# Design review: a minibinder for a thioredoxin-like fold protein

The target is a thioredoxin-like fold domain-containing protein from Planctomycetota.

Target sequence: MEVQIFGRQNCGKCSSIKHKVEHLIQKLGLGTAATMAFFDMDTADGMAEGAFYDVHEIPTTIIKENGRDLVRWDGEVPDVLELSRYFAAERQAGPARVENAC

Starting binder sequence: SLPDMFKEALRQEAKKGDVDSLTALMERINDKYRVIFRGLEAEYFGLVDAGASKGAIEKARQAQIKNKQDLAAVLQVWLDEAAAIREAQANN

This is the structural model for those sequences.
């Protein structure tokens, strides 16, 4: 799973998204199963990536699975509960987890 | 080469000293590279879905990377020329 964040260096919303994603990856133990990439829209490389995916607003967050778009948020900070569902689904990769009843 | 043609077009447009016209040209260049990217991405996913050889899939991946590198190089010329126009206007 790859998380692409399109933004700028001095962007508070972009920092908020980065921190939320980093926290979820750490909390759910997804250190090798999920990656985060930040694309600086003030650089040629960031702009090229943004042009490919029609990024017109910052922040923009795109979650990809096997290189295909799963979900995106344009010009807004994603809700942390909504984000957590995508990361939780990646960890489980199957039917809902059944807890031991004791 | 295609990226060299676009770089030269941007340098010629920059001589007008108008950042807005230069940016409009860059946006049209972006549109052309996006169409190329969509075709390369479709080819890549088609090979993956068909279970093609690792060599064929890697070649398709490298084509996408080259397309991005070409656009990034063209965008760098736009960035540099736009900055030069703004600097010249700030100094008279």
């Amino acid at each position: 799973m790859e998380v692409q964040i399109f933004g700028r260096q001095n962007c508070g919303k972009c920092s908020s998204i980065k921190h939320k994603v980093e926290h979820l990856i750490q909390k759910l133990g997804l250190g090798t199963a999920a990656t985060m990439a930040f694309f600086d829209m003030d650089t040629a490389d960031g702009m090229a990536e943004g042009a490919f995916y029609d990024v017109h607003e910052i922040p923009t967050t795109i979650i990809k699975e096997n290189g295909r778009d799963l979900v995106r948020w344009d010009g807004e900070v994603p809700d942390v509960l909504e984000l957590s569902r995508y990361f939780a689904a990646e960890r489980q990769a199957g039917p809902a987890r059944v807890e031991n009843a004791c | 080469s295609l990226p060299d043609m676009f770089k030269e077009a941007l340098r010629q447009e920059a001589k007008k000293g108008d950042v807005d016209s230069l940016t409009a040209l860059m946006e049209r260049i972006n549109d052309k590279y996006r169409v190329i990217f969509r075709g390369l991405e479709a080819e890549y996913f088609g090979l993956v879905d068909a279970g093609a050889s690792k060599g064929a899939i890697e070649k398709a991946r490298q084509a996408q990377i080259k397309n991005k590198q070409d656009l990034a190089a063209v965008l760098q010329v736009w960035l540099d020329e736009a900055a030069a126009i703004r600097e010249a206007q700030a100094n008279n």

All structures and binding effects described here are computed predictions rather than laboratory measurements.

## 1. Tyr33Asp

Let's talk about Tyr33Asp. It is predicted to hurt binding badly. In the starting design, Tyr33 sits on the binder's second helix and only grazes the target's Phe52. With aspartate there, the model finds no reliable placement for the binder. So slight a contact does not explain so large a loss, though a new negative charge may be unwelcome near this acidic stretch of the target. The starting design remains the baseline.

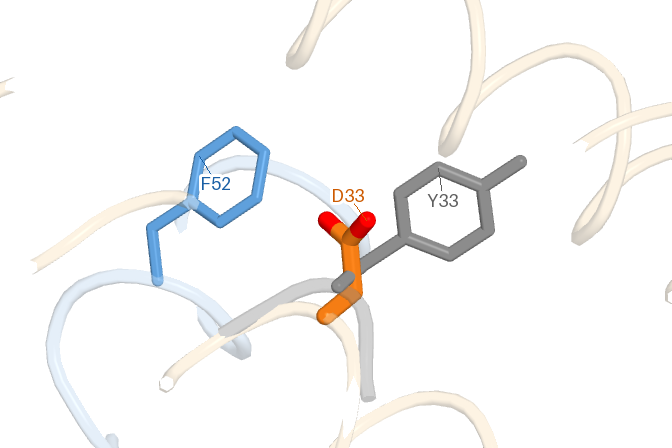
Tyr33Asp beside the target's Phe52, with the old side chain in gray, the new one in orange and the target in blue. Here and below, any dashes link polar atoms that lie close in one sampled model; the description keeps to bonds found in a majority of the models.

## 2. Lys68Tyr + Trp78Val

With Lys68Tyr + Trp78Val, the binder appears to bind far less tightly in the prediction. Both positions lie on its third helix. In the baseline, Lys68 forms a salt bridge with the target's Glu49 and rests against Phe52, while Trp78 covers the target's Met47. The variant has no dependable bound arrangement. Tyrosine lacks the positive charge and valine has much less reach than tryptophan, so either substitution could be responsible. Neither is kept.

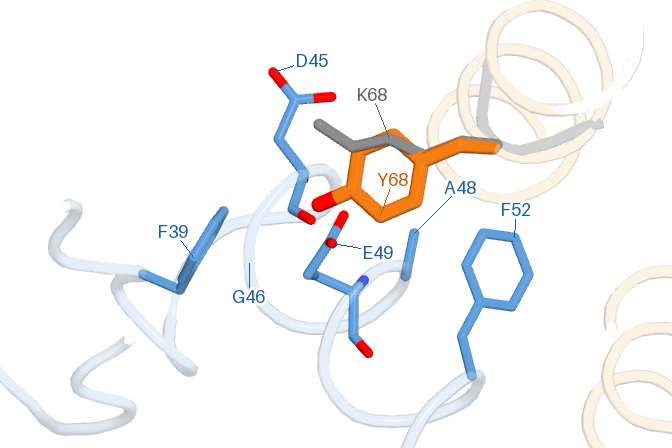
Lys68Tyr, overlaid on the baseline pose, with the target's Asp45, Ala48, Glu49 and Phe52 among the residues drawn.

## 3. Leu75Asp

Summary for Leu75Asp: a large predicted setback. Leu75, on the binder's third helix, lies against a nonpolar patch formed by the target's Ala44, Met47 and Ala48. The aspartate variant cannot be positioned with confidence. A carboxylate pressed onto this patch would give up water without gaining a partner, which is the likely cost. Leucine stays.

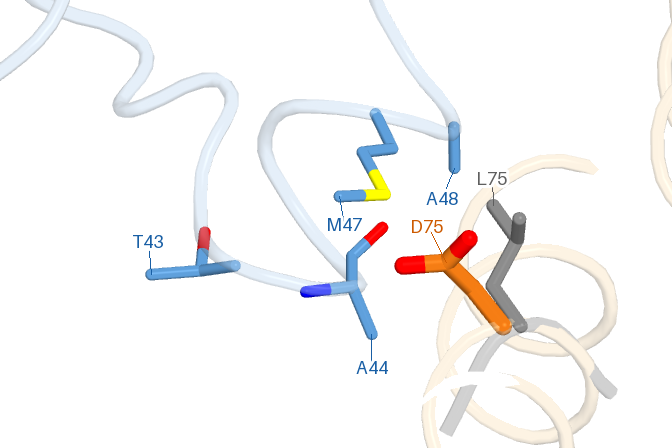
Leu75Asp, overlaid on the baseline pose, near the target's Thr43, Ala44, Met47 and Ala48.

## 4. Asp4Glu + Arg38Lys

Next is Asp4Glu + Arg38Lys. The pair is predicted to help binding. Position 4, on the binder's first helix, has no lasting contact with the target as either residue. On the second helix, Arg38 forms a salt bridge with the target's Asp54, whereas Lys38 only brushes Phe52 and Tyr53.

The contacts do not explain the gain, and neither substitution can be credited alone. The bridge from position 38 does seem dispensable, perhaps because the binder's Arg34 also pairs with Asp54. Both substitutions enter the baseline.

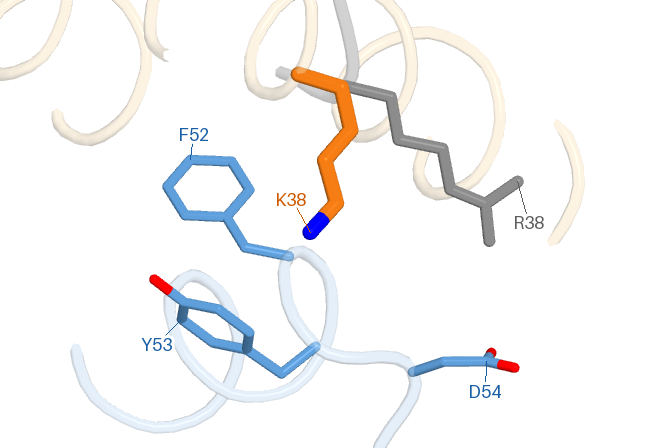
Arg38Lys beside the target's Phe52, Tyr53 and Asp54.

## 5. Gln12Glu

With Gln12Glu, the modelled binder appears to hold the target about as tightly as before. Position 12 is on the binder's first helix and makes no persistent target contact before or after. An added negative charge seems tolerable this far from the interface. The baseline keeps glutamine.

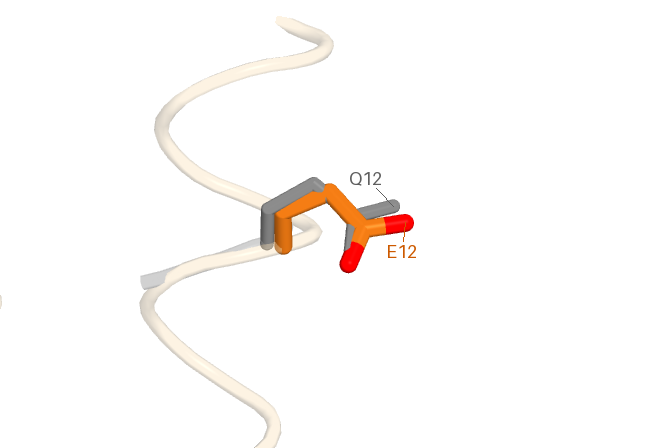
Gln12Glu, with no target residue near enough to be drawn.

## 6. Leu75Ile

Summary for Leu75Ile: a neutral change in predicted binding. Isoleucine meets the same target residues as leucine: Ala44, Met47 and Ala48. The two side chains match in size and hydrophobicity but branch differently, so the patch does not seem to demand an exact shape. The substitution is not adopted.

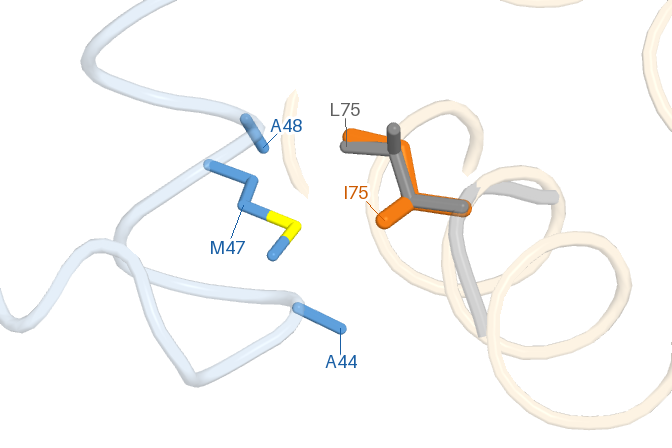
Leu75Ile against the target's Ala44, Met47 and Ala48.

## 7. Leu75Ala

Let's talk about Leu75Ala. It leaves predicted binding about the same. Alanine still touches the target's Ala44 and Met47 but no longer reaches Ala48. One helical turn along, the binder's Leu79 picks up a contact with the target's Thr43, which may offset the loss. Set beside the aspartate result, this suggests that nonpolar character matters more than bulk at position 75. The baseline retains leucine.

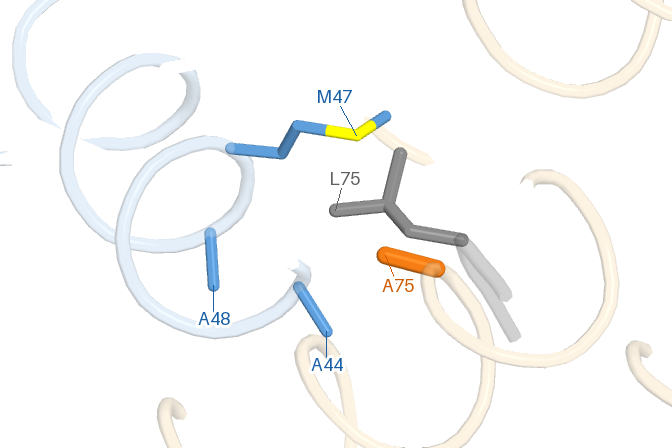
Leu75Ala with the target's Ala44, Met47 and Ala48.

## 8. Arg34Glu

With Arg34Glu, the binder is predicted to bind much more weakly. From the binder's second helix, Arg34 donates a hydrogen bond to the backbone of the target's Ala51, lies against Phe52 and Asp54, and forms a salt bridge with Asp54. The glutamate variant settles into no trustworthy pose. Glutamate cannot donate that hydrogen bond and would put a negative charge beside Asp54, so it probably turns attraction into repulsion. Arginine stays.

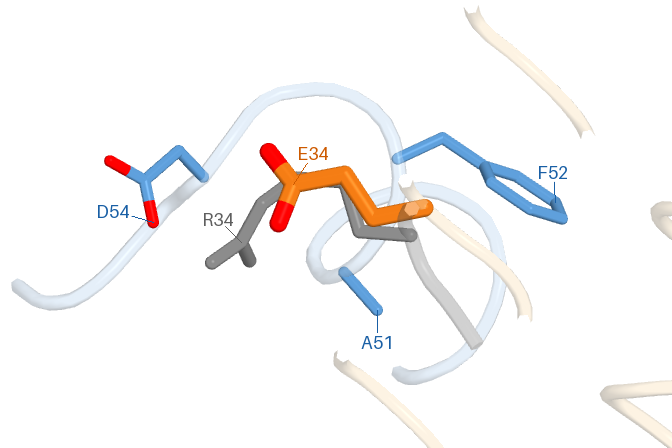
Arg34Glu near the target's Ala51, Phe52 and Asp54.

## 9. Arg34Asn + Phe37Tyr

Summary for Arg34Asn + Phe37Tyr: a major setback in the prediction. The model again cannot place the binder reliably. Asparagine is short and neutral, so it cannot reproduce the salt bridge from Arg34 to the target's Asp54. The binder's Phe37, one turn along, sits against the target's Phe52 and Tyr53, and tyrosine adds a hydroxyl that may be hard to accommodate there. The two effects cannot be separated, and both substitutions are dropped.

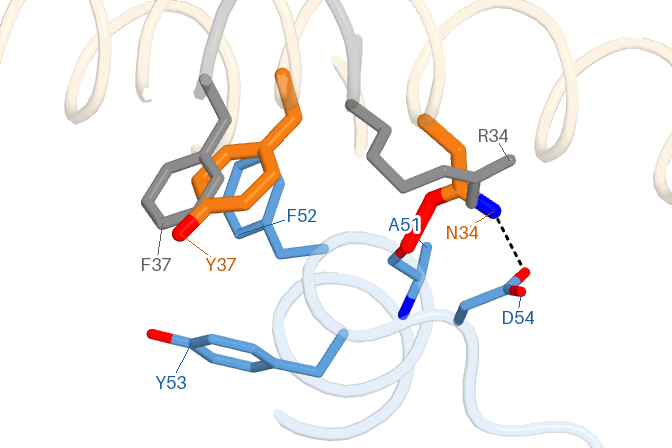
Arg34Asn + Phe37Tyr with the target's Ala51, Phe52, Tyr53 and Asp54.

## 10. Lys68Ile

Now consider Lys68Ile. It is expected to hurt binding severely. In the current baseline, the binder's Lys68 runs along the target's Asp45, Ala48 and Phe52 and ends in a salt bridge with Glu49. With isoleucine, no convincing complex emerges.

Lysine offers a flexible hydrocarbon stem for the nonpolar neighbors and a charged tip for the acidic ones. Isoleucine supplies only hydrocarbon, and the tyrosine of trial 2 also lacks the charge. Losing that combination of reach and charge plausibly matters in both cases. Lysine is retained.

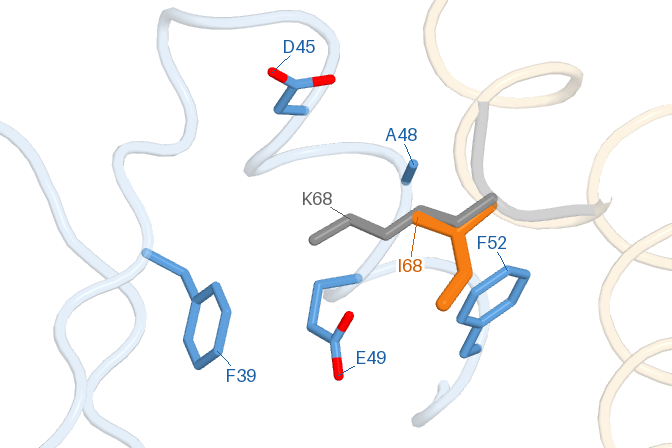
Lys68Ile, overlaid on the baseline pose, near the target's Phe39, Asp45, Ala48, Glu49 and Phe52.

## 11. Tyr33Asp + Arg34Tyr

With Tyr33Asp + Arg34Tyr, the binder appears to bind less tightly in the model. Asp33 rests against the target's Phe52, which Tyr33 only skims. Tyr34 keeps contact with the target's Phe52 and Asp54 and hydrogen-bonds to Asp54, but the salt bridge and the bond to the Ala51 backbone are gone. The binder's Asn30 also loses touch with Ala51.

The loss is milder than for Tyr33Asp alone, although the baseline differs, so aspartate at 33 does not always prevent a defined complex. Tyrosine may be long enough to stand in partly for arginine at 34. The pair is not carried forward.

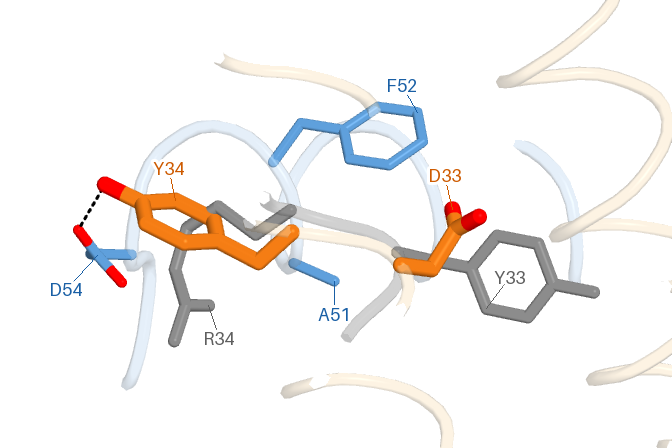
Tyr33Asp + Arg34Tyr beside the target's Ala51, Phe52 and Asp54.

## 12. Leu75His

Summary for Leu75His: a steep drop in predicted binding. Histidine touches the target's Ala44 and Met47 but not Ala48, and the binder's Lys68 gains a packing contact with the target's Glu49. Alanine also loses Ala48 and is tolerated, so that missing contact is an unlikely cause. More probably, a rigid, polar ring suits this nonpolar patch poorly. The baseline is unchanged.

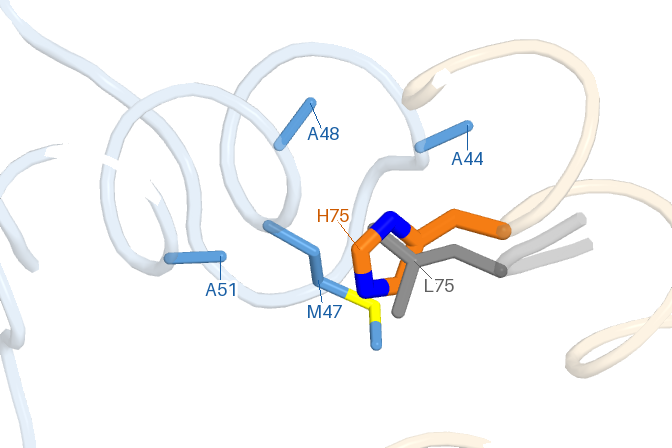
Leu75His with the target's Ala44, Met47, Ala48 and Ala51.

## 13. Ala72Asn

Let's talk about Ala72Asn. It is predicted to weaken binding greatly. Ala72, on the binder's third helix, fits against the target's Ala44 and Asp45. Asparagine keeps the Ala44 contact and hydrogen-bonds to Asp45, and the binder's Lys68 gains a salt bridge to that same aspartate.

These new bonds look attractive and leave the result unexplained. One possibility is that a larger, polar side chain with weaker helix preference costs more than it returns where the two helices meet closely. Alanine stays.

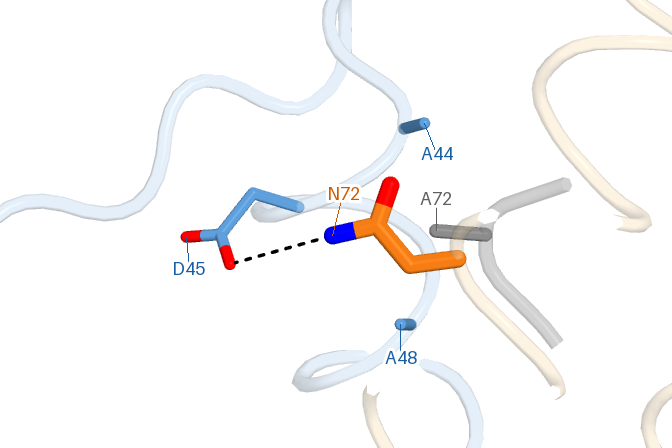
Ala72Asn beside the target's Ala44, Asp45 and Ala48.

## 14. Phe45Gln + Leu75Lys

With Phe45Gln + Leu75Lys, the computed complex appears much weaker. Phe45, on the binder's second helix, lies over the target's Gly67, whereas glutamine makes no stable contact. Lys75 touches the target's Ala44 and Met47 but loses Ala48.

Other contacts rearrange. The binder's Arg34 leaves the target's Phe52 and bonds to the Val55 backbone. The binder's Phe37 trades Tyr53 for Ala51, its Gln64 meets Phe52, and its Asn30 leaves Ala51. A charge at 75 would fit the earlier losses with aspartate and histidine, but removing the ring at 45 may contribute too. Neither substitution is kept.

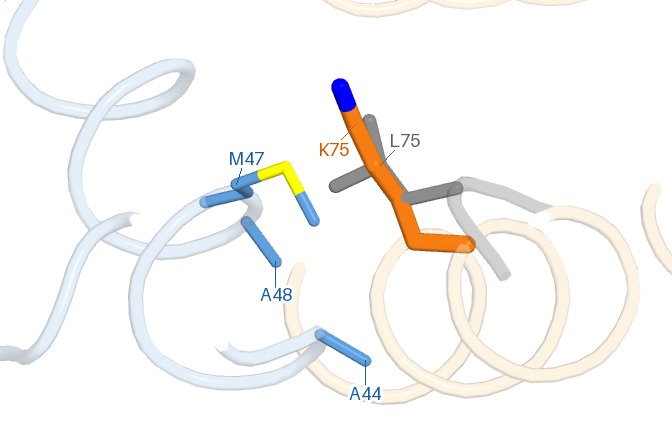
Leu75Lys against the target's Ala44, Met47 and Ala48.

## 15. Ala60Val

Summary for Ala60Val: a predicted improvement. Position 60 lies on the binder's third helix, and neither alanine nor valine has a steady contact with the target. The interface therefore offers no explanation. The extra bulk might steady the binder's own packing, but that is conjecture. Valine joins the baseline.

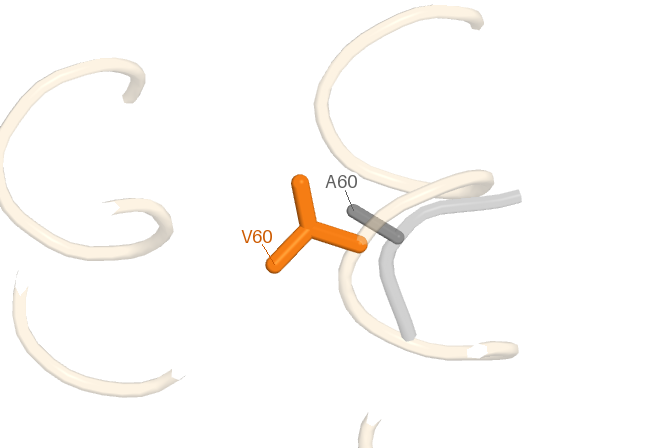
Ala60Val, with no target residue close enough to appear.

## 16. Glu41Arg

Consider Glu41Arg. It is predicted to help binding. Glu41, on the binder's second helix, makes only glancing contact with the target's Tyr53 and Gly67. Arginine lies against both Phe52 and Tyr53, and the binder shifts on the target. Its Arg34 now hydrogen-bonds to the backbone of the target's Val55 instead of Ala51, packs against Ala51 and His56, and leaves Phe52. The binder's Asn30 loses its Ala51 contact.

Arginine's long stem and flat, positive head suit aromatic rings, and the charge reversal may also suit this acidic region, though Arg41 forms no salt bridge. The shifted pose could share in the gain. The substitution is carried forward.

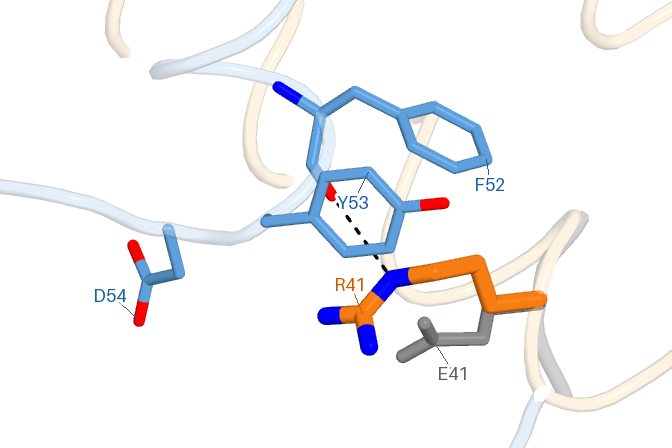
Glu41Arg with the target's Phe52, Tyr53 and Asp54, the previous binder overlaid on the new pose.

## The best design

The best design carries Asp4Glu + Arg38Lys + Glu41Arg + Ala60Val. It is predicted to bind far better than the starting design, and its interface is modelled with confidence.

Final binder sequence: SLPEMFKEALRQEAKKGDVDSLTALMERINDKYRVIFKGLRAEYFGLVDAGASKGAIEKVRQAQIKNKQDLAAVLQVWLDEAAAIREAQANN

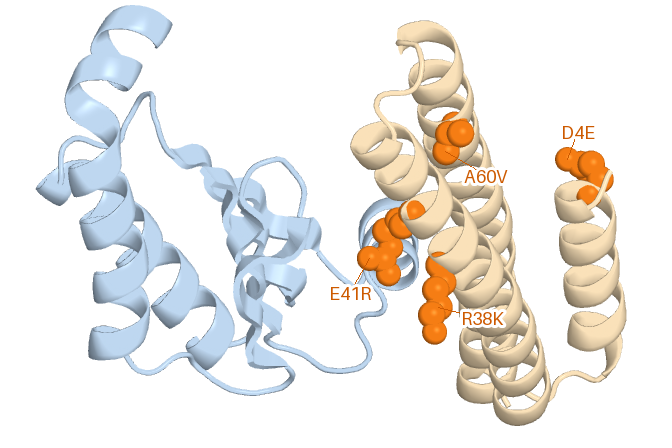
The whole final complex, with the target in pale blue, the binder in pale orange and the side chains that differ from the start as orange spheres.

## What this target wants from a binder

The predictions favor two binder helices lying along the target's helix from Ala44 to Tyr53, with nonpolar side chains over its hydrophobic face and long, positive ones reaching its acids.

Keep the binder's Arg34 for the target's Asp54 and nearby backbone, and its Lys68 for Glu49 and Phe52. Every variant that replaces either is predicted to bind worse. Arginine is favored over glutamate at binder position 41, against the target's Phe52 and Tyr53, while a second bridge to Asp54 from position 38 appears unnecessary.

Over the target's Ala44, Met47 and Ala48, the predictions favor an aliphatic residue at binder position 75, where leucine, isoleucine and alanine all serve, and small alanine at 72. The binder's Leu71, Gln76, Trp78 and Leu79 extend that contact. Its Phe37 and Gln64 meet the target's Phe52, its Phe45 covers Gly67 and Arg68, and its Asp49 pairs with Arg68. None of these supporting positions is tested alone, so their individual importance is uncertain.

The predictions argue against acidic residues at binder positions 33 and 34, polar or charged ones at 75, and asparagine at 72, even though it adds a hydrogen bond.